# Fitting a minibinder to a strand edge of an L,D-transpeptidase

An exposed strand edge poses a mixed chemical problem. Its backbone offers hydrogen bonds that demand precise alignment, while the aromatic, aliphatic and charged side chains around it each suit different partners. Here that site belongs to an L,D-transpeptidase from Acidobacteriota, and the sequence may cover just one domain. All structures and effects on binding are computed, not measured.

Target sequence: MPLAMSTTGAALQTSVPTTPSPKAPEFAKATVRWVLVSIPDRKLALFENGTVVRIYRVAVGKTSTPSPVGEFKIVNRVTNPTYYHKGQVIAAGKGNPVGTRWMGLSAKGYGIHGTNQPSSIGKAASTGCIRMGKQDLEELFALVDAGDIVQIRAEHDQQVASIFGGSVETETIAQVEGESSTGGGQ

Starting minibinder: SREEFEAFLEEVRNSGDFELFMSYLERLMDSGDYSGARILIELFMELLPDDLDEVFDRFPNGIVMPSNQ

Here is the predicted structure of the unmutated complex.
């Protein structure tokens, strides 16, 4: 019986209906999650089902070693990593340059991870990976899964400004409103 | 096992085929076998220290593995 209002566990329906609701038709209702990183804003937004549910500050790549631009997927997830770099093995814990979590991207060699330099957050400071502060990172890590989409954008256009704020160049924007569904659309 | 990884690394050393090493390491990591991947990369660093650039130049941001798995 679906009555129901919307948030019920299940409720929904053509509301108004009297027929038995098709259970879970959409379960497909799998939560659709994706992540948007804005290089110019140095911020990351998590979307669930088309709605921004979190916004975080991040570090991005320096201009000389930029973050990759495009659409990627999370391909692996590591808790409390050991970090291997030429000549060094750095155990999990303090001083580890990738912090407490690593989420690797389908762009090889790049990931979203923590940092041992929290003052870099908000800056174009990395060699291309996306750095997060510890609490924000651990929250995001718990909310996403392998396979989730990560878009990394280089321009502060109308869509990005609508998410993170700030000015956008322009009035030509009127034409843009028609396509504002880009990120949420799938 | 360690012995299998040592034999593999000897093959890599003798052939110079570090693409083969990279492929195997990536397969272990992609399949979630981080215990194997950790043993392999640590043995590589121990046994082939003069060849570190062949691998780490492809990962300028480093490589990460779980600490306990």
């Amino acid at each position: 019986m679906p009555l129901a209002m919307s948030t019920t566990g299940a409720a929904l329906q053509t509301s108004v209906p009297t027929t038995p609701s098709p259970k879970a038709p959409e379960f497909a209702k799998a939560t659709v999650r994706w992540v948007l990183v804005s290089i110019p804003d140095r911020k990351l937004a998590l979307f669930e089902n088309g709605t921004v549910v979190r916004i975080y500050r991040v570090a991005v790549g320096k201009t000389s070693t930029p973050s990759p631009v495009g659409e990627f997927k999370i391909v692996n997830r590591v808790t409390n990593p050991t970090y291997y770099h030429k000549g060094q093995v750095i155990a999990a814990g303090k001083g580890n340059p990738v912090g407490t979590r690593w989420m690797g991207l389908s762009a090889k060699g790049y990931g979203i991870h923590g940092t041992n330099q929290p003052s870099s957050i908000g800056k174009a400071a990395s060699t291309g990976c996306i750095r997060m502060g510890k609490q924000d990172l651990e929250e995001l890590f718990a909310l996403v899964d392998a396979g989730d989409i990560v878009q990394i954008r280089a321009e502060h256009d109308q869509q990005v400004a609508s998410i993170f704020g700030g000015s956008v160049e322009t009035e030509t924007i009127a034409q843009v409103e028609g396509e504002s569904s880009t990120g949420g659309g799938q | 096992s360690r012995e299998e990884f040592e034999a593999f690394l000897e093959e890599v050393r003798n052939s110079g085929d570090f693409e083969l090493f990279m492929s195997y390491l990536e397969r272990l990591m992609d399949s979630g076998d981080y215990s194997g991947a950790r043993i392999l990369i640590e043995l590589f660093m121990e046994l082939l220290p003069d060849d570190l650039d062949e691998v780490f130049d492809r990962f300028p941001n480093g490589i990460v593995m779980p600490s306990n798995q």

The binder has 69 residues, so every higher number below belongs to the target. Its short strand pairs with target Thr82 and Tyr84, while its third and fourth helices meet the stretch from Tyr84 to Val89. Each step mutates the parent sequence, meaning the best design so far, and only an improvement replaces that parent.

## 1. E42L

E42L leaves the modelled interaction about as strong as before. In the third helix, Glu42 packs against target Tyr84 and hydrogen-bonds to it, whereas leucine only grazes Tyr84 and Val89. That hydrogen bond appears dispensable, but with no gain, Glu42 stays.

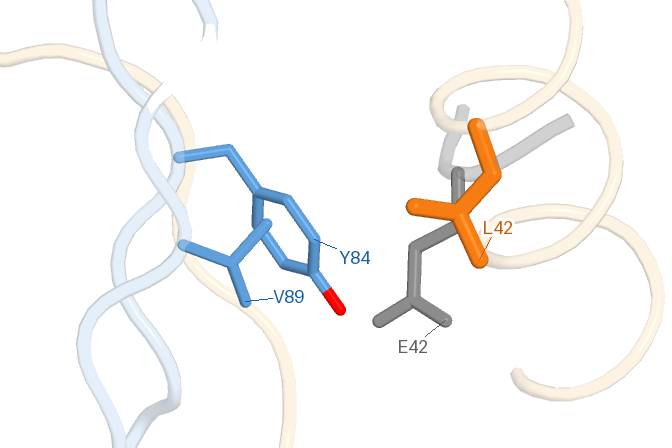
E42L beside target Tyr84 and Val89, with the old side chain gray, the new one orange and target residues blue. Each close-up shows one of several predicted models, with close polar atoms joined by dashes; the description keeps to bonds found in a majority of the models.

## 2. D53N

With D53N, the design is about as likely to bind, by the model. Neutralizing this fourth-helix residue removes its salt bridge to target Lys86. Exposed charge pairs compete with water, which may explain why the loss costs so little.

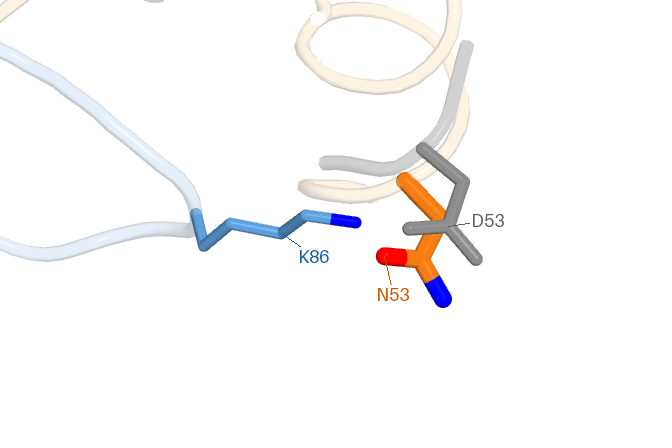
D53N near target Lys86.

## 3. Y34F/L52I

Y34F/L52I makes no appreciable difference to predicted binding. Position 34, in the third helix, loses its contact with target Val78. In the fourth helix, Ile52 still touches Lys86 and adds Gly87, while the Asp53 salt bridge disappears. Neither mutation is kept.

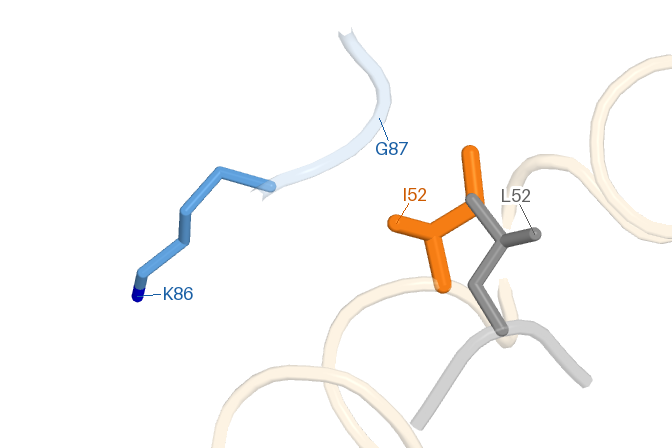
L52I with target Lys86 and Gly87.

## 4. M45I

M45I strengthens the modelled interaction and enters the parent sequence. This third-helix position shifts from target Val89 to Gly87, which binder Leu52 now touches too, and the Asp53 salt bridge is lost. Glycine leaves its backbone accessible, so a compact, branched hydrophobe may settle there better than flexible methionine.

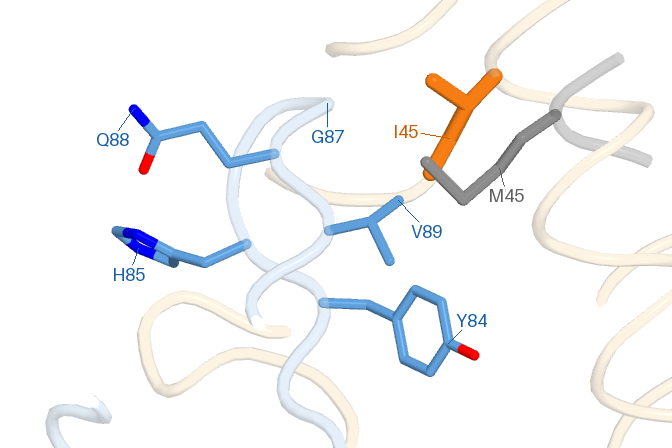
M45I among target Tyr84, Gly87 and Val89.

## 5. E26D/M65G

After E26D/M65G, the modelled interaction is far weaker. In the second helix, Asp26 keeps a salt bridge to target Lys108 and adds a hydrogen bond to Asn76. In the strand, Gly65 retains backbone pairing with Thr82 but cannot cover Tyr84, and binder Glu42 loses that ring too. Lost packing and a floppier strand are plausible causes, although neither mutation is tested alone.

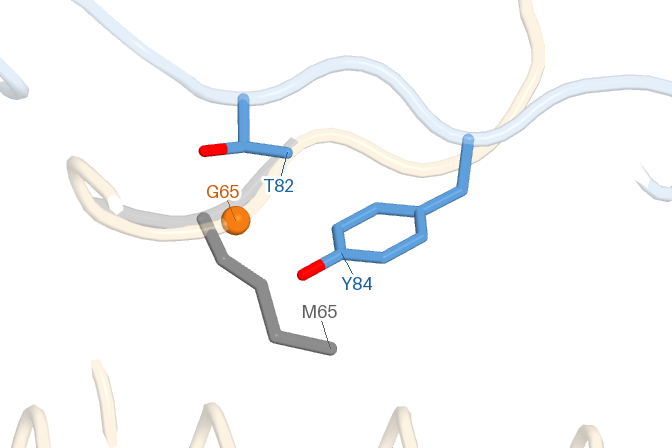
M65G beside target Thr82 and Tyr84.

## 6. M22V/V64I

M22V/V64I makes the design more likely to bind, by the model, and both mutations carry forward. Position 22, in the second helix, has no persistent target contact before or after. Strand residue Ile64 meets the same Pro81, Tyr83, Val98 and Trp102 as valine did. The unchanged contacts do not reveal which mutation helps, or why.

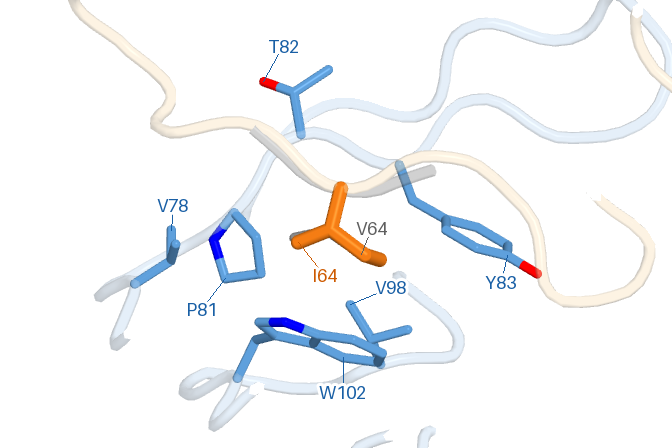
V64I against target Pro81, Tyr83, Val98 and Trp102.

## 7. M65L/S67P

Predicted binding holds steady with M65L/S67P, so the parent sequence stands. Leu65 preserves methionine's backbone bond to target Thr82 and its packing against Tyr84. In the following loop, Pro67 gives up serine's hydrogen bonds to Thr82 and the Asn80 backbone, suggesting that these are not essential.

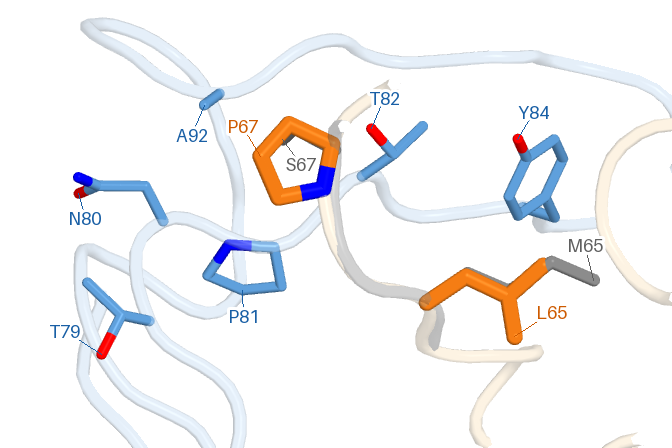
M65L/S67P near target Asn80, Thr82 and Tyr84.

## 8. E42Y/F56S

E42Y/F56S sharply weakens the modelled interaction. Position 42 trades target Tyr84 for Val89. Phe56, in the fourth helix, lies across Tyr84, His85, Lys86 and Gly87, whereas serine scarcely reaches Lys86. Losing that broad aromatic surface is a likely cause, though Tyr42 may contribute.

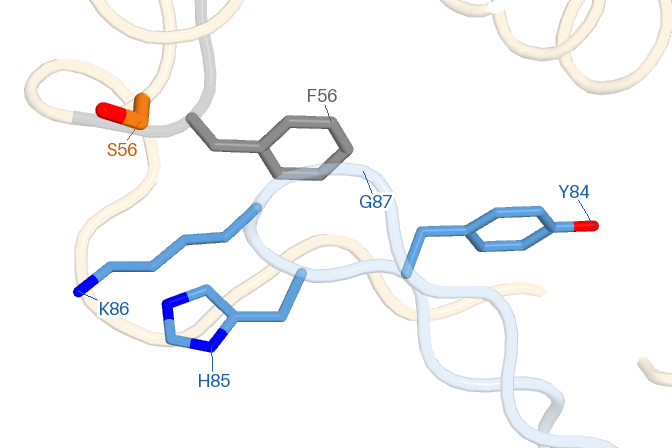
F56S facing target Tyr84, His85, Lys86 and Gly87.

## 9. L20A/M65L

By the model, L20A/M65L is about as likely to bind as the parent sequence, and it is set aside. Neither residue at position 20, in the second helix, engages the target steadily. Leu65 again keeps methionine's contacts, while binder Ile64 slips away from Val98 without evident cost.

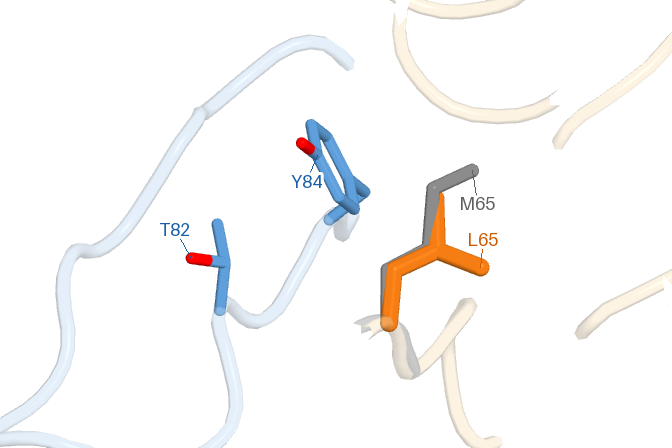
M65L with target Thr82 and Tyr84.

## 10. I39M/M65L

I39M/M65L leaves the modelled interaction essentially unchanged and is not retained. Position 39, in the third helix, makes no lasting target contact either way. Leu65 once more holds Thr82 and Tyr84, so leucine looks like an adequate substitute for methionine.

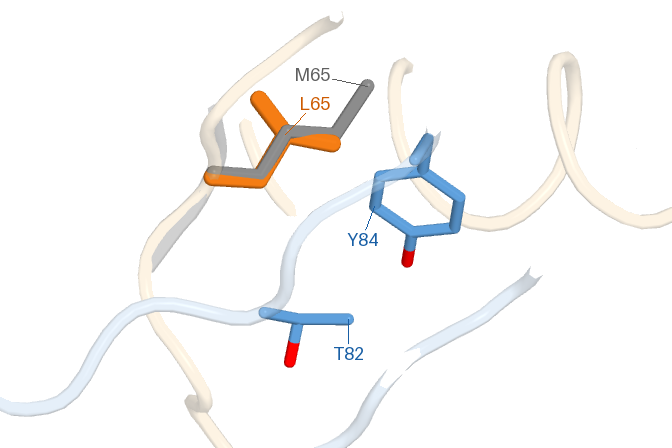
M65L alongside target Thr82 and Tyr84.

## 11. R38E/I45Q

R38E/I45Q is much less likely to bind, by the model. Yet hydrogen bonds appear: third-helix Glu38 bonds to target Tyr84, which arginine only brushed, and Gln45 bonds to the Gly87 backbone. Meanwhile, binder Leu52 and Phe56 lose Gly87, and Asn61 loses its backbone bond to Tyr83. The new polar contacts, including a restored Asp53 salt bridge, may not repay the cost of shedding water and disturbing the fit.

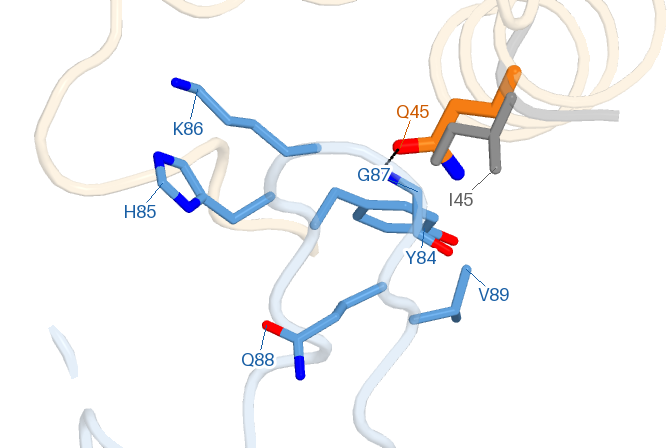
I45Q beside the target stretch from Tyr84 to Val89.

## 12. F56L

F56L alone makes the modelled interaction far weaker. Leucine keeps target Lys86 but loses Tyr84, His85 and Gly87. Binder Ile45 moves from Gly87 to Tyr84, and a salt bridge from Asp57 to Lys86 fails to compensate. This step isolates position 56, where hydrophobicity seems insufficient without the ring's reach and flat face.

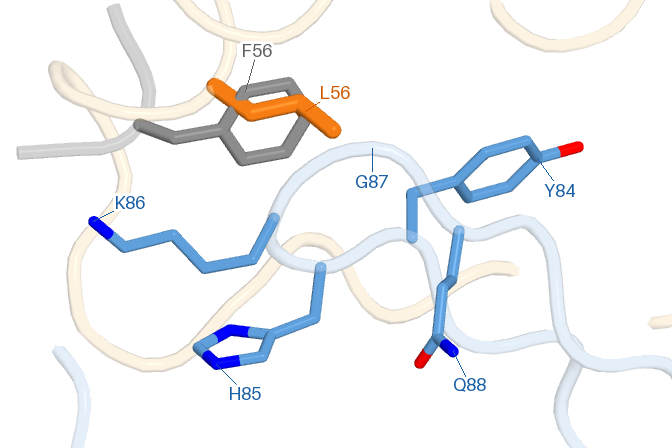
F56L with target Tyr84, His85, Lys86 and Gly87.

## 13. I45W/F56I

With I45W/F56I, binding becomes far less likely, by the model. Trp45 spreads beyond target Gly87 onto Tyr84, Gln88 and Val89, but Ile56 retains only Lys86, and binder Ile63 stops packing against Tyr84. An aromatic ring at 45 apparently cannot stand in for one at 56.

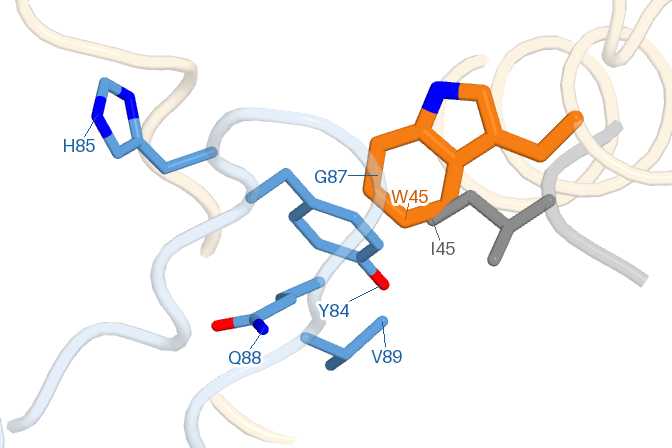
I45W among target Tyr84, Gly87, Gln88 and Val89.

## 14. L52N/F56T

L52N/F56T greatly weakens the modelled interaction. Asn52 stays against target Gly87 and adds a hydrogen bond to Tyr84, but Thr56 merely skims Lys86. Binder Glu42 and Met65 also lose Tyr84. The result fits a need for phenylalanine at 56, with the share due to Asn52 unresolved.

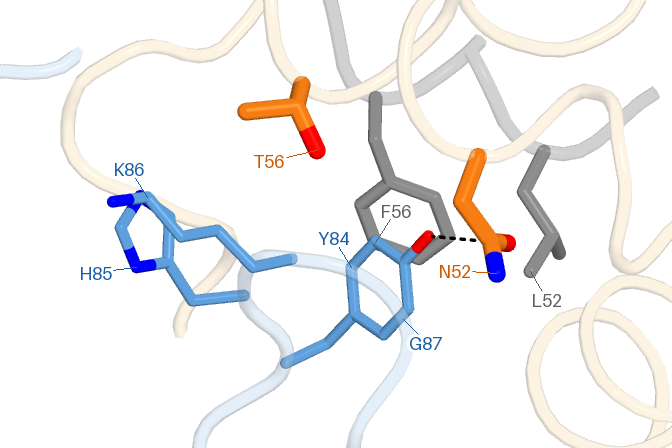
L52N/F56T near target Tyr84, His85, Lys86 and Gly87.

## 15. D30E/P66L

D30E/P66L leaves the design far less likely to bind, by the model. In the parent sequence, second-helix Asp30 lightly touches target Lys108, and Pro66, just past the strand, rests on Val78. The mutant cannot be placed reliably, so its contacts are unknown. Proline's rigidity may help position the strand, but either mutation could be responsible.

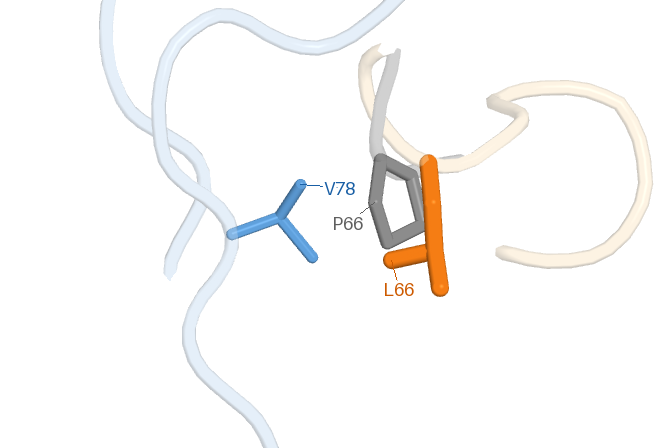
P66L with target Val78.

## 16. E26N/N68P

E26N/N68P gives a stronger modelled interaction and becomes the parent sequence. Asn26 makes only glancing contact with target Lys108, as Glu26 does just before this step. Near the binder's end, Pro68 brushes Thr82, where asparagine had no stable contact. Proline may stiffen the tail, but these faint contacts do not explain the gain.

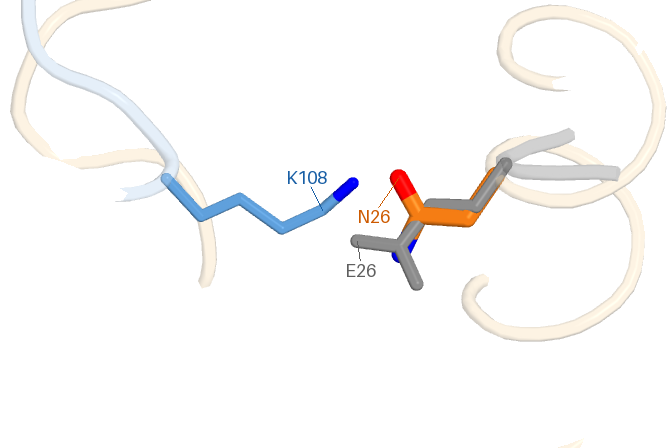
E26N near target Lys108.

## 17. E6I/I64P

E6I/I64P has little effect on predicted binding and is not adopted. Position 6, in the first helix, still lacks a steady target contact. Pro64 keeps Pro81 and Trp102 but loses Tyr83 and Val98, and binder Ile63 loses its packing against Tyr84. A backbone hydrogen bond gained between binder Pro60 and His85 may offset these losses.

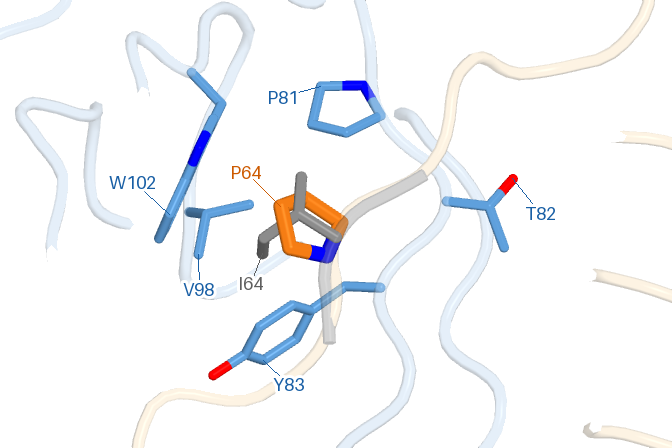
I64P with target Pro81, Tyr83, Val98 and Trp102.

## What this target wants from a binder

The best design comes from step 16 and carries M22V/E26N/M45I/V64I/N68P. Its interface is confidently predicted, and its modelled interaction is far stronger than that of the starting design.

Final sequence: SREEFEAFLEEVRNSGDFELFVSYLNRLMDSGDYSGARILIELFIELLPDDLDEVFDRFPNGIIMPSPQ

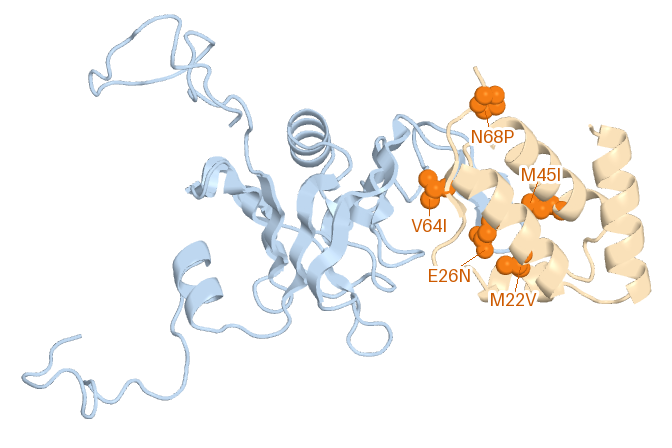
The final complex, with the target pale blue, the binder pale orange and side chains that differ from the start as orange spheres.

The predictions favor close nonpolar packing along target Tyr84 to Gly87. The clearest preferences, each isolated by a single mutation, are phenylalanine over leucine at binder position 56 and isoleucine over methionine at 45.

They also favor a strand paired with the target through Ile63 and position 65, where methionine or leucine can cover Tyr84. Position 64 accepts several nonpolar side chains against Pro81 and Trp102. Nearby, Pro66 rests on Val78, and Asn61, never mutated here, hydrogen-bonds to Tyr83, Gly109 and Thr127. M22V/V64I and E26N/N68P are supported only as pairs.

The predictions argue against smaller, nonaromatic residues at 56 and, less certainly because the mutations come in pairs, against Gln45, Gly65 and Leu66. Extra hydrogen bonds or salt bridges do not rescue the designs that lose central packing, and several existing ones can go at little predicted cost.